# Designing a minibinder against a DUF4276 family protein

The target is a DUF4276 family protein from Nostocales.

Target sequence: MTLAYIVLEGNIDQEILQKLLPKHLLQDVKFVVGNGQYQVRSLASSLLATRNTPVILILDADTDNESQIFEKQDLINYLLRRASAGIPFQASLAVPQIEIILIQDKSLIEKIAQRQFNDLEWKFAQSKPKEFLETVLGKEQSINEKIFSNINDEQIKILQQHPLIQEIMEFLSSLTPSFVAIN

Starting binder sequence: MTEEERKAQEQKKRDGKINTKVFMSGKPPTPKQRAIAERYLAAVKRDPDAQSMIEFVRVALAR

Predicted complex (target, then binder):
């Protein structure tokens, strides 16, 4: 029995969420990874229309332009609302990309990468976090391992405070009864 | 999207990766790297998604 689907653009995105979301919220949740944003939007709509099951769609905004972010959010919400027929859904944009969550602490990234970053390089990190991390930490597949193997539980709790993570936790929590639930 | 548009998008992505590495290297671009950067700037002049990258490409070219 599937409580919800989390629909994502890539395996790296799934790994970030699996590390940061509380495991009890993920127990009956299935991840669906698409290839590119258009396929991912289509998968989310299809799941809403055919599975009668809540969906969270997570997409990179790929911009820091506020008007473009609002327009993209509105379009995606319209698309999912058409498919939903009353089934709960959420579309969340990571601004500018989901990897922004990983680079909240400059000193930590400098330690892992074994180099210092000047203000312009760090500004680039905020604008293009995926490209930044790939350049300084190596292949996309090893980025999460390098970061998560170098942080403790206290630092993980800090990453969990990112608004995107909190939004997902709130949505998933809303789908289950939360009484000190003897369940 | 036409085949020509798809090829142009792929070239823009490849050039963007090269430009990122050049910027992060801190070193002056080679003549080939300068040509790639200039081609990229021309290709993205009116691309809203690429505007944040332009600043960094120009910094690298000024070295």
């Amino acid at each position: 029995m599937t409580l919800a689907y989390i629909v994502l653009e890539g395996n790296i995105d799934q790994e970030i969420l699996q590390k940061l979301l509380p495991k009890h919220l993920l127990q009956d949740v299935k991840f669906v990874v698409g290839n590119g944003q258009y396929q991912v939007r289509s998968l989310a709509s299809s799941l809403l229309a055919t599975r009668n099951t809540p969906v969270i769609l997570i997409l990179d905004a790929d911009t820091d332009n506020e008007s473009q972010i609002f327009e993209k959010q509105d379009l995606i919400n319209y698309l999912l609302r058409r498919a939903s027929a009353g089934i709960p859904f959420q579309a969340s944009l990571a601004v500018p990309q989901i990897e922004i969550i990983l680079i909240q602490d400059k000193s930590l990234i400098e330690k892992i990468a074994q180099r210092q970053f000047n203000d312009l390089e760090w500004k680039f990190a905020q604008s293009k976090p995926k490209e930044f991390l790939e350049t300084v930490l190596g292949k996309e597949q090893s980025i999460n391992e390098k970061i998560f193997s170098n942080i403790n539980d206290e630092q993980i709790k800090i990453l969990q405070q990112h608004p995107l993570i909190q939004e997902i936790m709130e949505f998933l929590s809303s789908l289950t009864p939360s009484f000190v639930a003897i369940n | 999207m036409t085949e020509e548009e798809r090829k142009a998008q792929e070239q823009k992505k490849r050039d963007g990766k090269i430009n990122t590495k050049v910027f992060m290297s801190g070193k002056p671009p080679t003549p080939k790297q300068r040509a790639i950067a200039e081609r990229y700037l021309a290709a993205v002049k009116r691309d809203p998604d690429a505007q944040s990258m332009i600043e960094f490409v120009r910094v690298a070219l000024a070295r």

All structures and binding effects described here are computed estimates, and it would take experiments to confirm them.

1. The first candidate makes two swaps in the binder, D49→A and M53→Q, and ranks better than the starting design. In the binder's loop, D49 only grazes target Q68 and K128, whereas A49 rests against target T63 and forms a backbone hydrogen bond with Q68. On helix 3, position 53 trades contact with target F124 for a hydrogen bond to S127 and contact with K128. Binder S52 also gains a hydrogen bond to target D64. Glutamine plausibly suits this polar patch, though either swap could be responsible. Both enter the parent sequence, the best design so far.

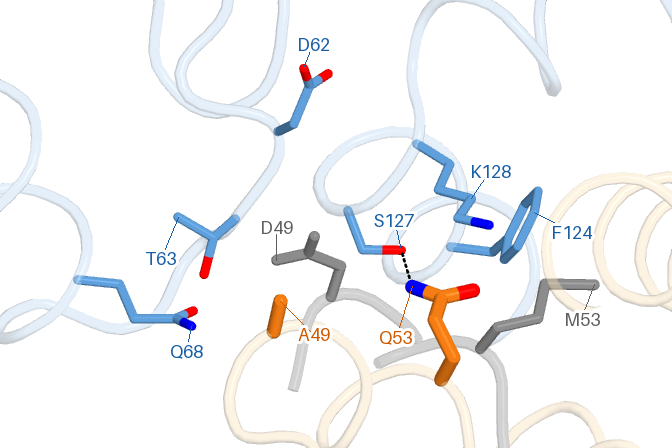
D49→A and M53→Q near target T63, Q68, F124, S127 and K128, with old side chains in gray, new ones in orange and target residues in blue. The close-ups each come from a single predicted structure, whose polar contacts are dashed; the description keeps to bonds found in a majority of the models.

2. Combining F23→W with F56→S gives a large predicted loss. On helix 1, tryptophan meets the same target residues as phenylalanine did: L120, E121 and F124. On helix 3, serine keeps none of the old ring's contacts with target L120, K123 and F124. The binder's Q53 and S52 also change partners. Removing a broad nonpolar surface at 56 seems the likelier cause, but the bulkier ring at 23 may contribute.

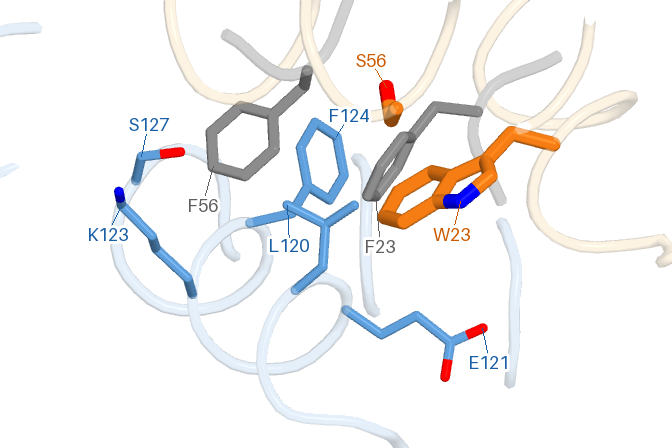
F23→W and F56→S beside target L120, E121, K123 and F124.

3. With F23→N and P48→V, the candidate ranks far worse than the parent sequence. It cannot be placed reliably on the target, so only the old contacts offer clues. A small, polar asparagine probably cannot cover target L120 and F124 as phenylalanine does. Replacing the proline may also loosen the binder's loop where it meets target N65 and Q68.

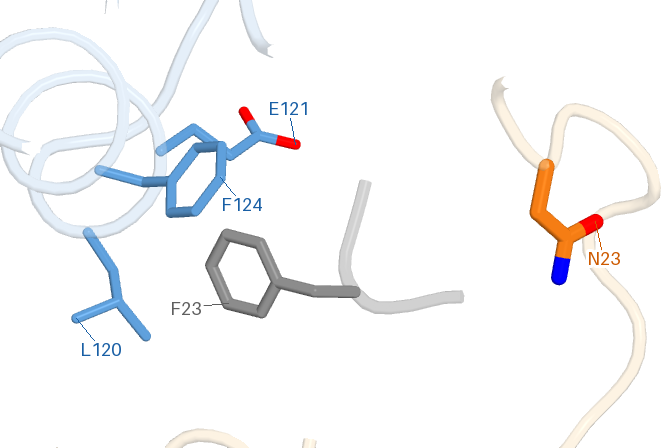
F23→N overlaid on the parent's pose, with target L120, E121 and F124.

4. The triple swap F23→I, M24→R and E55→L is far inferior by the score. No dependable binding arrangement emerges. In the parent, M24 on helix 1 nestles among target E121, F124, F132 and T135, a partly aromatic pocket that may accommodate charged arginine poorly. Leucine at 55, on helix 3, cannot reproduce glutamate's salt bridge to target K123, and position 23 loses its ring too. These effects cannot be separated.

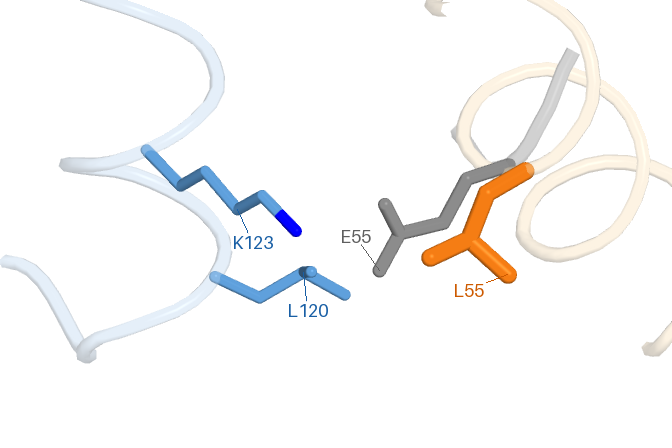
E55→L superimposed on the parent's pose, near target L120 and K123.

5. M24→D together with Q53→Y is expected to hurt greatly. The binder's position becomes uncertain. Aspartate would bring a short, negative side chain close to target F132 and the similarly charged E121, probably a poor substitute for flexible, nonpolar methionine. Tyrosine can form hydrogen bonds, but its rigid ring may not reach target S127 as glutamine does.

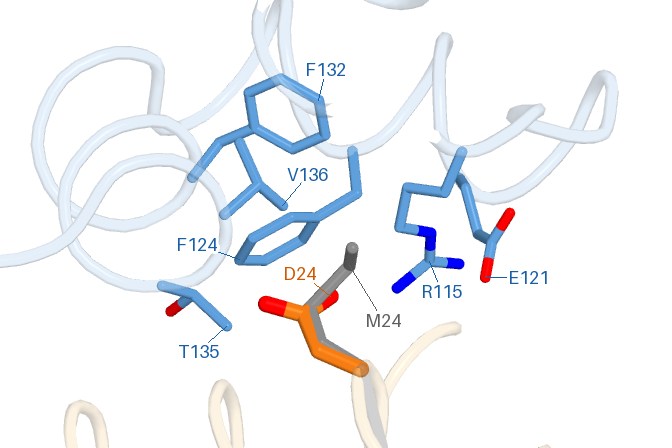
M24→D laid onto the parent's pose, among target E121, F124, F132 and T135.

6. Two helix 3 swaps, S52→Q and V59→F, produce a candidate that ranks far worse. Its modelled complex is too uncertain to read. In the parent, binder S52 hydrogen-bonds to target D64, and binder V59 leans on target L120. Both replacements are larger, so crowding is a reasonable guess, even though one position stays polar and the other hydrophobic.

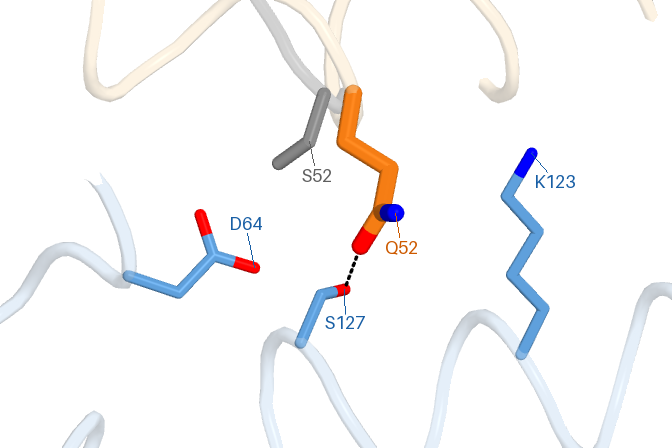
S52→Q with target D64, K123 and S127.

7. Next come F23→L, A49→D and E55→D, for a large predicted loss. There is no trustworthy pose to inspect. Position 49 regains its starting charge beside target T63 and Q68, while leucine offers less surface than the ring at 23. Aspartate at 55 keeps the negative charge but is one carbon shorter, which may compromise the salt bridge to target K123.

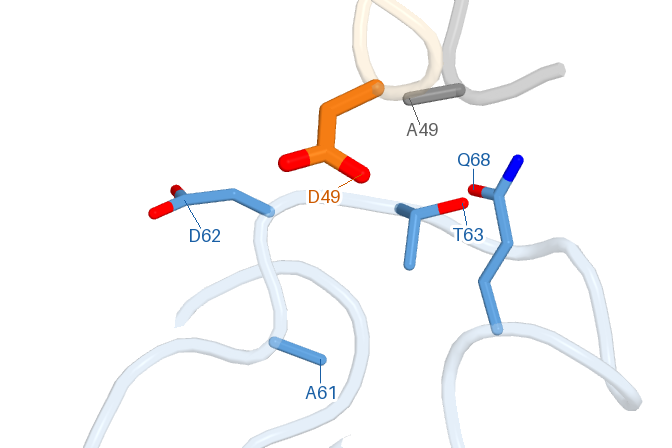
A49→D beside target D62, T63 and Q68.

8. The candidate carrying A49→Y and E55→S is far inferior by the score. Tyrosine lies against target D62, T63 and Q68 but lacks alanine's backbone hydrogen bond to Q68. Serine at 55 makes no lasting contact, so the salt bridge to target K123 disappears. The hydrogen bonds from binder S52 and Q53 to target D64 and S127 go as well. The added aromatic surface apparently cannot make up for these polar links.

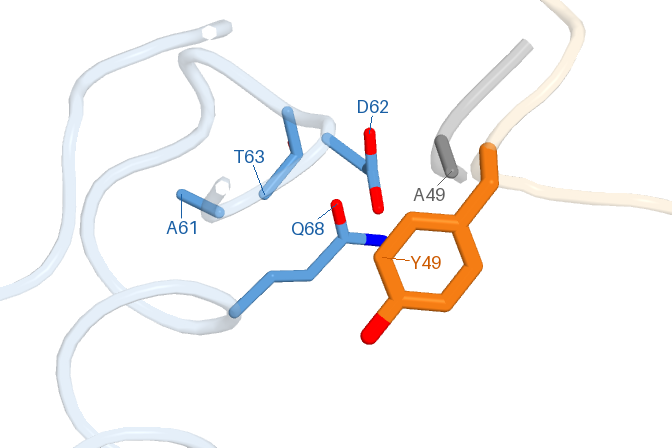
A49→Y next to target D62, T63 and Q68.

9. Pairing F23→L with V59→A yields a predicted gain. Both side chains shrink: L23 keeps contact only with target F124, and A59 just brushes target L120. Meanwhile, binder M24 gains a backbone hydrogen bond to target R115. The smaller residues may let the helices settle differently, but the contacts do not fully explain the result. Since F23→L also appears in candidate 7, leucine alone is unlikely to account for that loss. Both swaps join the parent sequence.

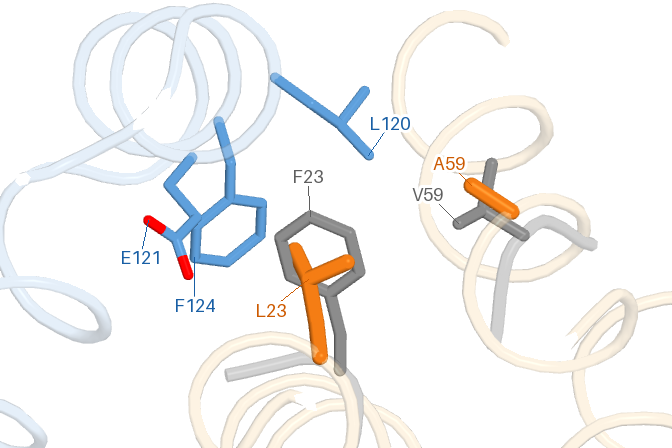
F23→L and V59→A with target L120, E121 and F124.

10. Against this new parent, T20→F with Q53→M ranks far worse. The candidate finds no convincing placement. Binder T20, on helix 1, normally sits against target F124 and E131, where a phenyl ring may be too bulky. Returning to methionine at 53 also removes the amide that hydrogen-bonds to target S127.

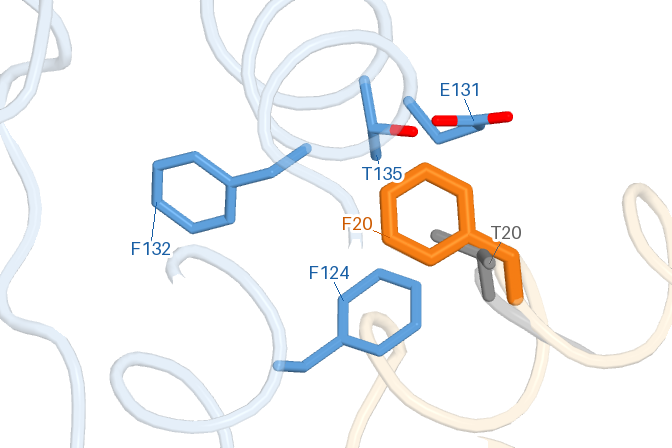
T20→F near target F124, E131, F132 and T135.

11. Introducing M24→W, A49→L and F56→Y is expected to hurt badly. The resulting pose is unreliable. In the parent, binder M24 fits among target F117, E121, F132 and T135, and rigid tryptophan may not follow the same contours. The other swaps add bulk near target T63 and a hydroxyl near target L120 and F124, so any of the three could disturb the fit.

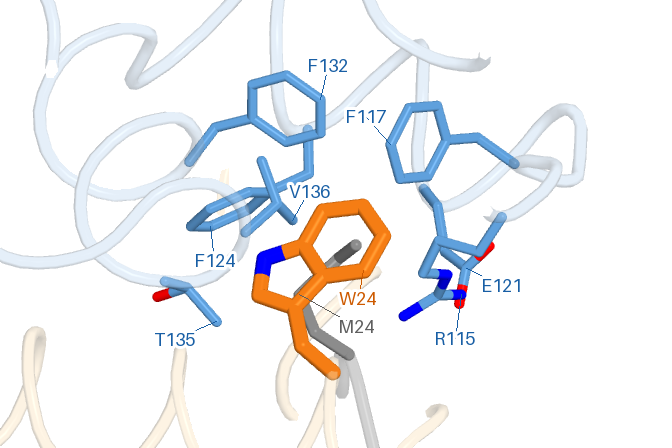
M24→W among target R115, F117, E121, F132 and T135.

12. M24→H and F56→V together bring a large predicted loss. With no well-defined complex, the explanation rests on the parent's contacts. Histidine puts a polar ring where methionine meets target F117 and F132. Valine keeps position 56 hydrophobic but is probably too short to span target L120, K123 and F124.

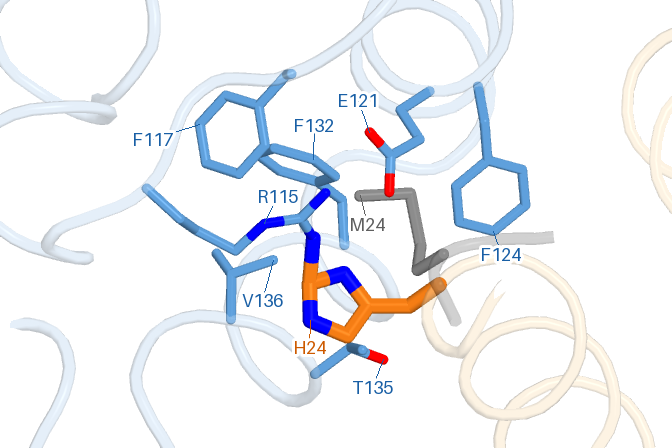
M24→H with target F117, E121, F132 and T135.

13. A candidate with M24→K, P48→Y and E55→Y ranks far worse. The binder adopts a different pose, in which K24 only skims target R115 and T135. Binder Y48 contacts target D62, T63, P96 and S127, hydrogen-bonding to the backbone of S127. Binder Y55 leaves target K123 for a hydrogen bond to R41 and contact with K72 and L75. These new interactions seem a poor exchange for the filled methionine pocket and the salt bridge.

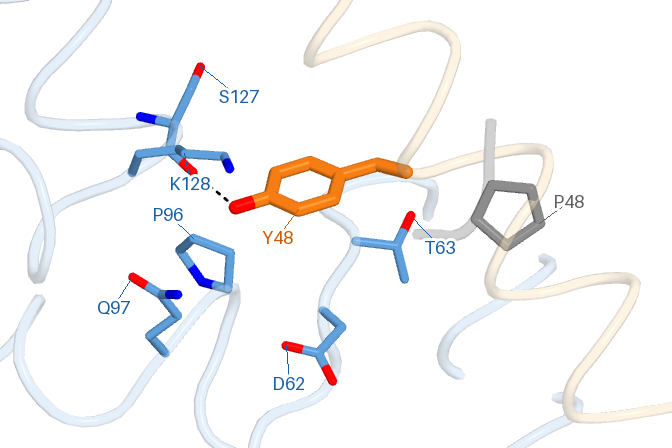
P48→Y near target D62, T63, P96 and S127, with the parent binder overlaid on the new pose.

14. The combination of M24→A, A49→R and E55→A is far inferior by the score. Where it would sit is unclear. Alanine at 24 would leave the pocket by target F117 and F132 mostly empty, and alanine at 55 cannot pair with target K123. Arginine also places a long, charged chain at a loop position where the parent has only a methyl group.

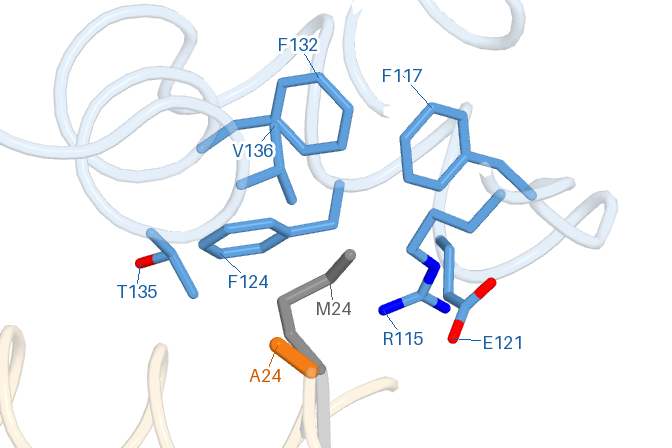
M24→A superimposed on the parent's pose, among target F117, E121, F132 and T135.

15. Swapping F56→Y and A59→S leads to a large predicted loss. Each swap adds just one hydroxyl group, yet the binder no longer has a reliable placement. Both positions lie near target L120, and the ring at 56 also meets target K123 and F124. One possible explanation is the cost of burying hydroxyls without good hydrogen-bond partners.

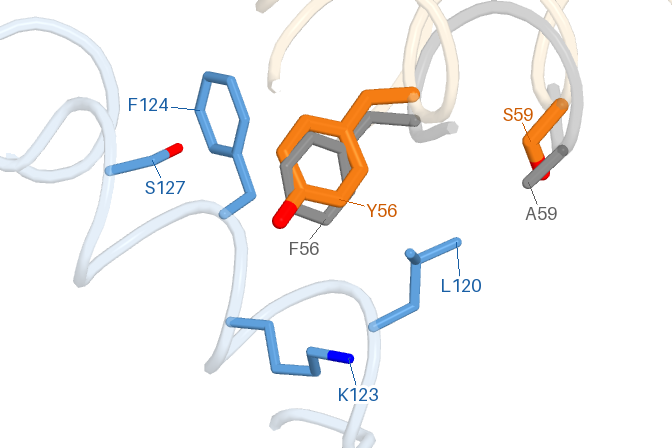
F56→Y and A59→S beside target L120, K123 and F124.

16. Three helix 3 swaps, E55→M, F56→S and A59→I, are expected to hurt severely. The binder shifts to another pose, with M55 against target Q104, I158, Q161, H162 and P163. Binder I59 makes only glancing contact there, and S56 has no stable partner. Losing both the salt bridge to target K123 and the ring against L120 and F124 probably leaves little to hold this helix at its original site.

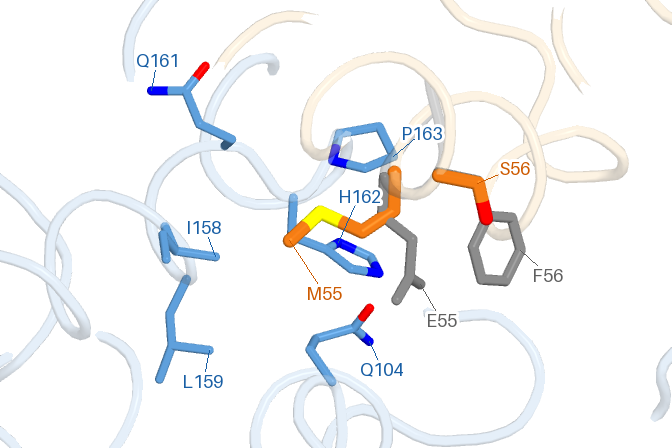
E55→M and F56→S with target Q104, I158, Q161, H162 and P163, the parent binder being laid onto the new pose.

17. With I18→V, N19→H and L23→F, all on helix 1, the candidate is superior by the score. The restored F23 again reaches target L120 and E121 as well as F124. Binder H19 lightly touches target F124, where asparagine had no regular contact, and position 18 has no steady partner before or after. In the loop, P48 and A49 form backbone hydrogen bonds to target N65 and T63 respectively, while A49 gives up its packing against T63 and its bond to Q68. The ring's broader coverage is a plausible cause, though no swap is tested alone. All three are kept.

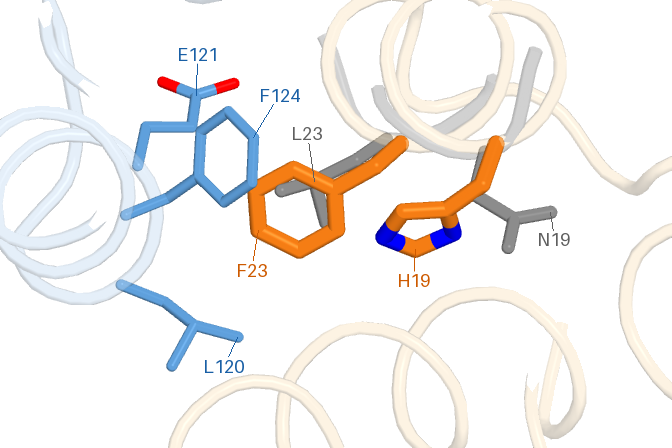
L23→F and N19→H beside target L120, E121 and F124.

Candidate 17 is the best design overall, ranking far better than the start with a confidently predicted interface. It carries I18→V, N19→H, D49→A, M53→Q and V59→A, with position 23 back at its original phenylalanine.

Final binder sequence: MTEEERKAQEQKKRDGKVHTKVFMSGKPPTPKQRAIAERYLAAVKRDPAAQSQIEFVRAALAR

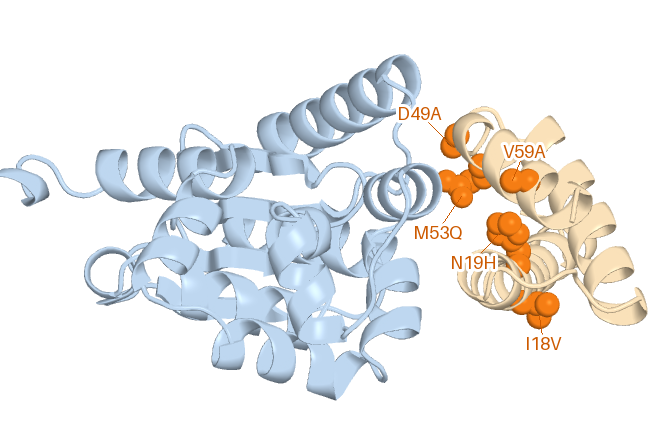
The final complex, with the target in pale blue, the binder in pale orange and side chains that differ from the start as orange spheres.

The predictions favor a binder that covers the target's nonpolar surface with closely fitted side chains. Binder M24 occupies the pocket by target F117, F132 and T135, while binder F56 and F23 cover target L120 and F124. Every candidate that replaces M24 or F56 ranks far worse, although each carries other swaps too. Position 23 appears more tolerant: leucine features in one improved candidate, and phenylalanine in the best.

Around this core, the predictions favor polar side chains of the right reach: E55 for the salt bridge to target K123, Q53 for a hydrogen bond to target S127, and S52 for one to target D64. Compact residues complete the modelled fit, with T20 against target F124 and E131, alanine at 59, and a P48–A49 loop making backbone hydrogen bonds with target N65 and T63.

The changes to avoid, judging from these combined swaps, are charged, tiny or ring-bearing residues at 24, smaller or more polar residues at 56, loss of glutamate at 55, and extra bulk at 20, 48, 49, 52 or 59. New contacts elsewhere on the target bring no predicted gain in the candidates that give up the original ones.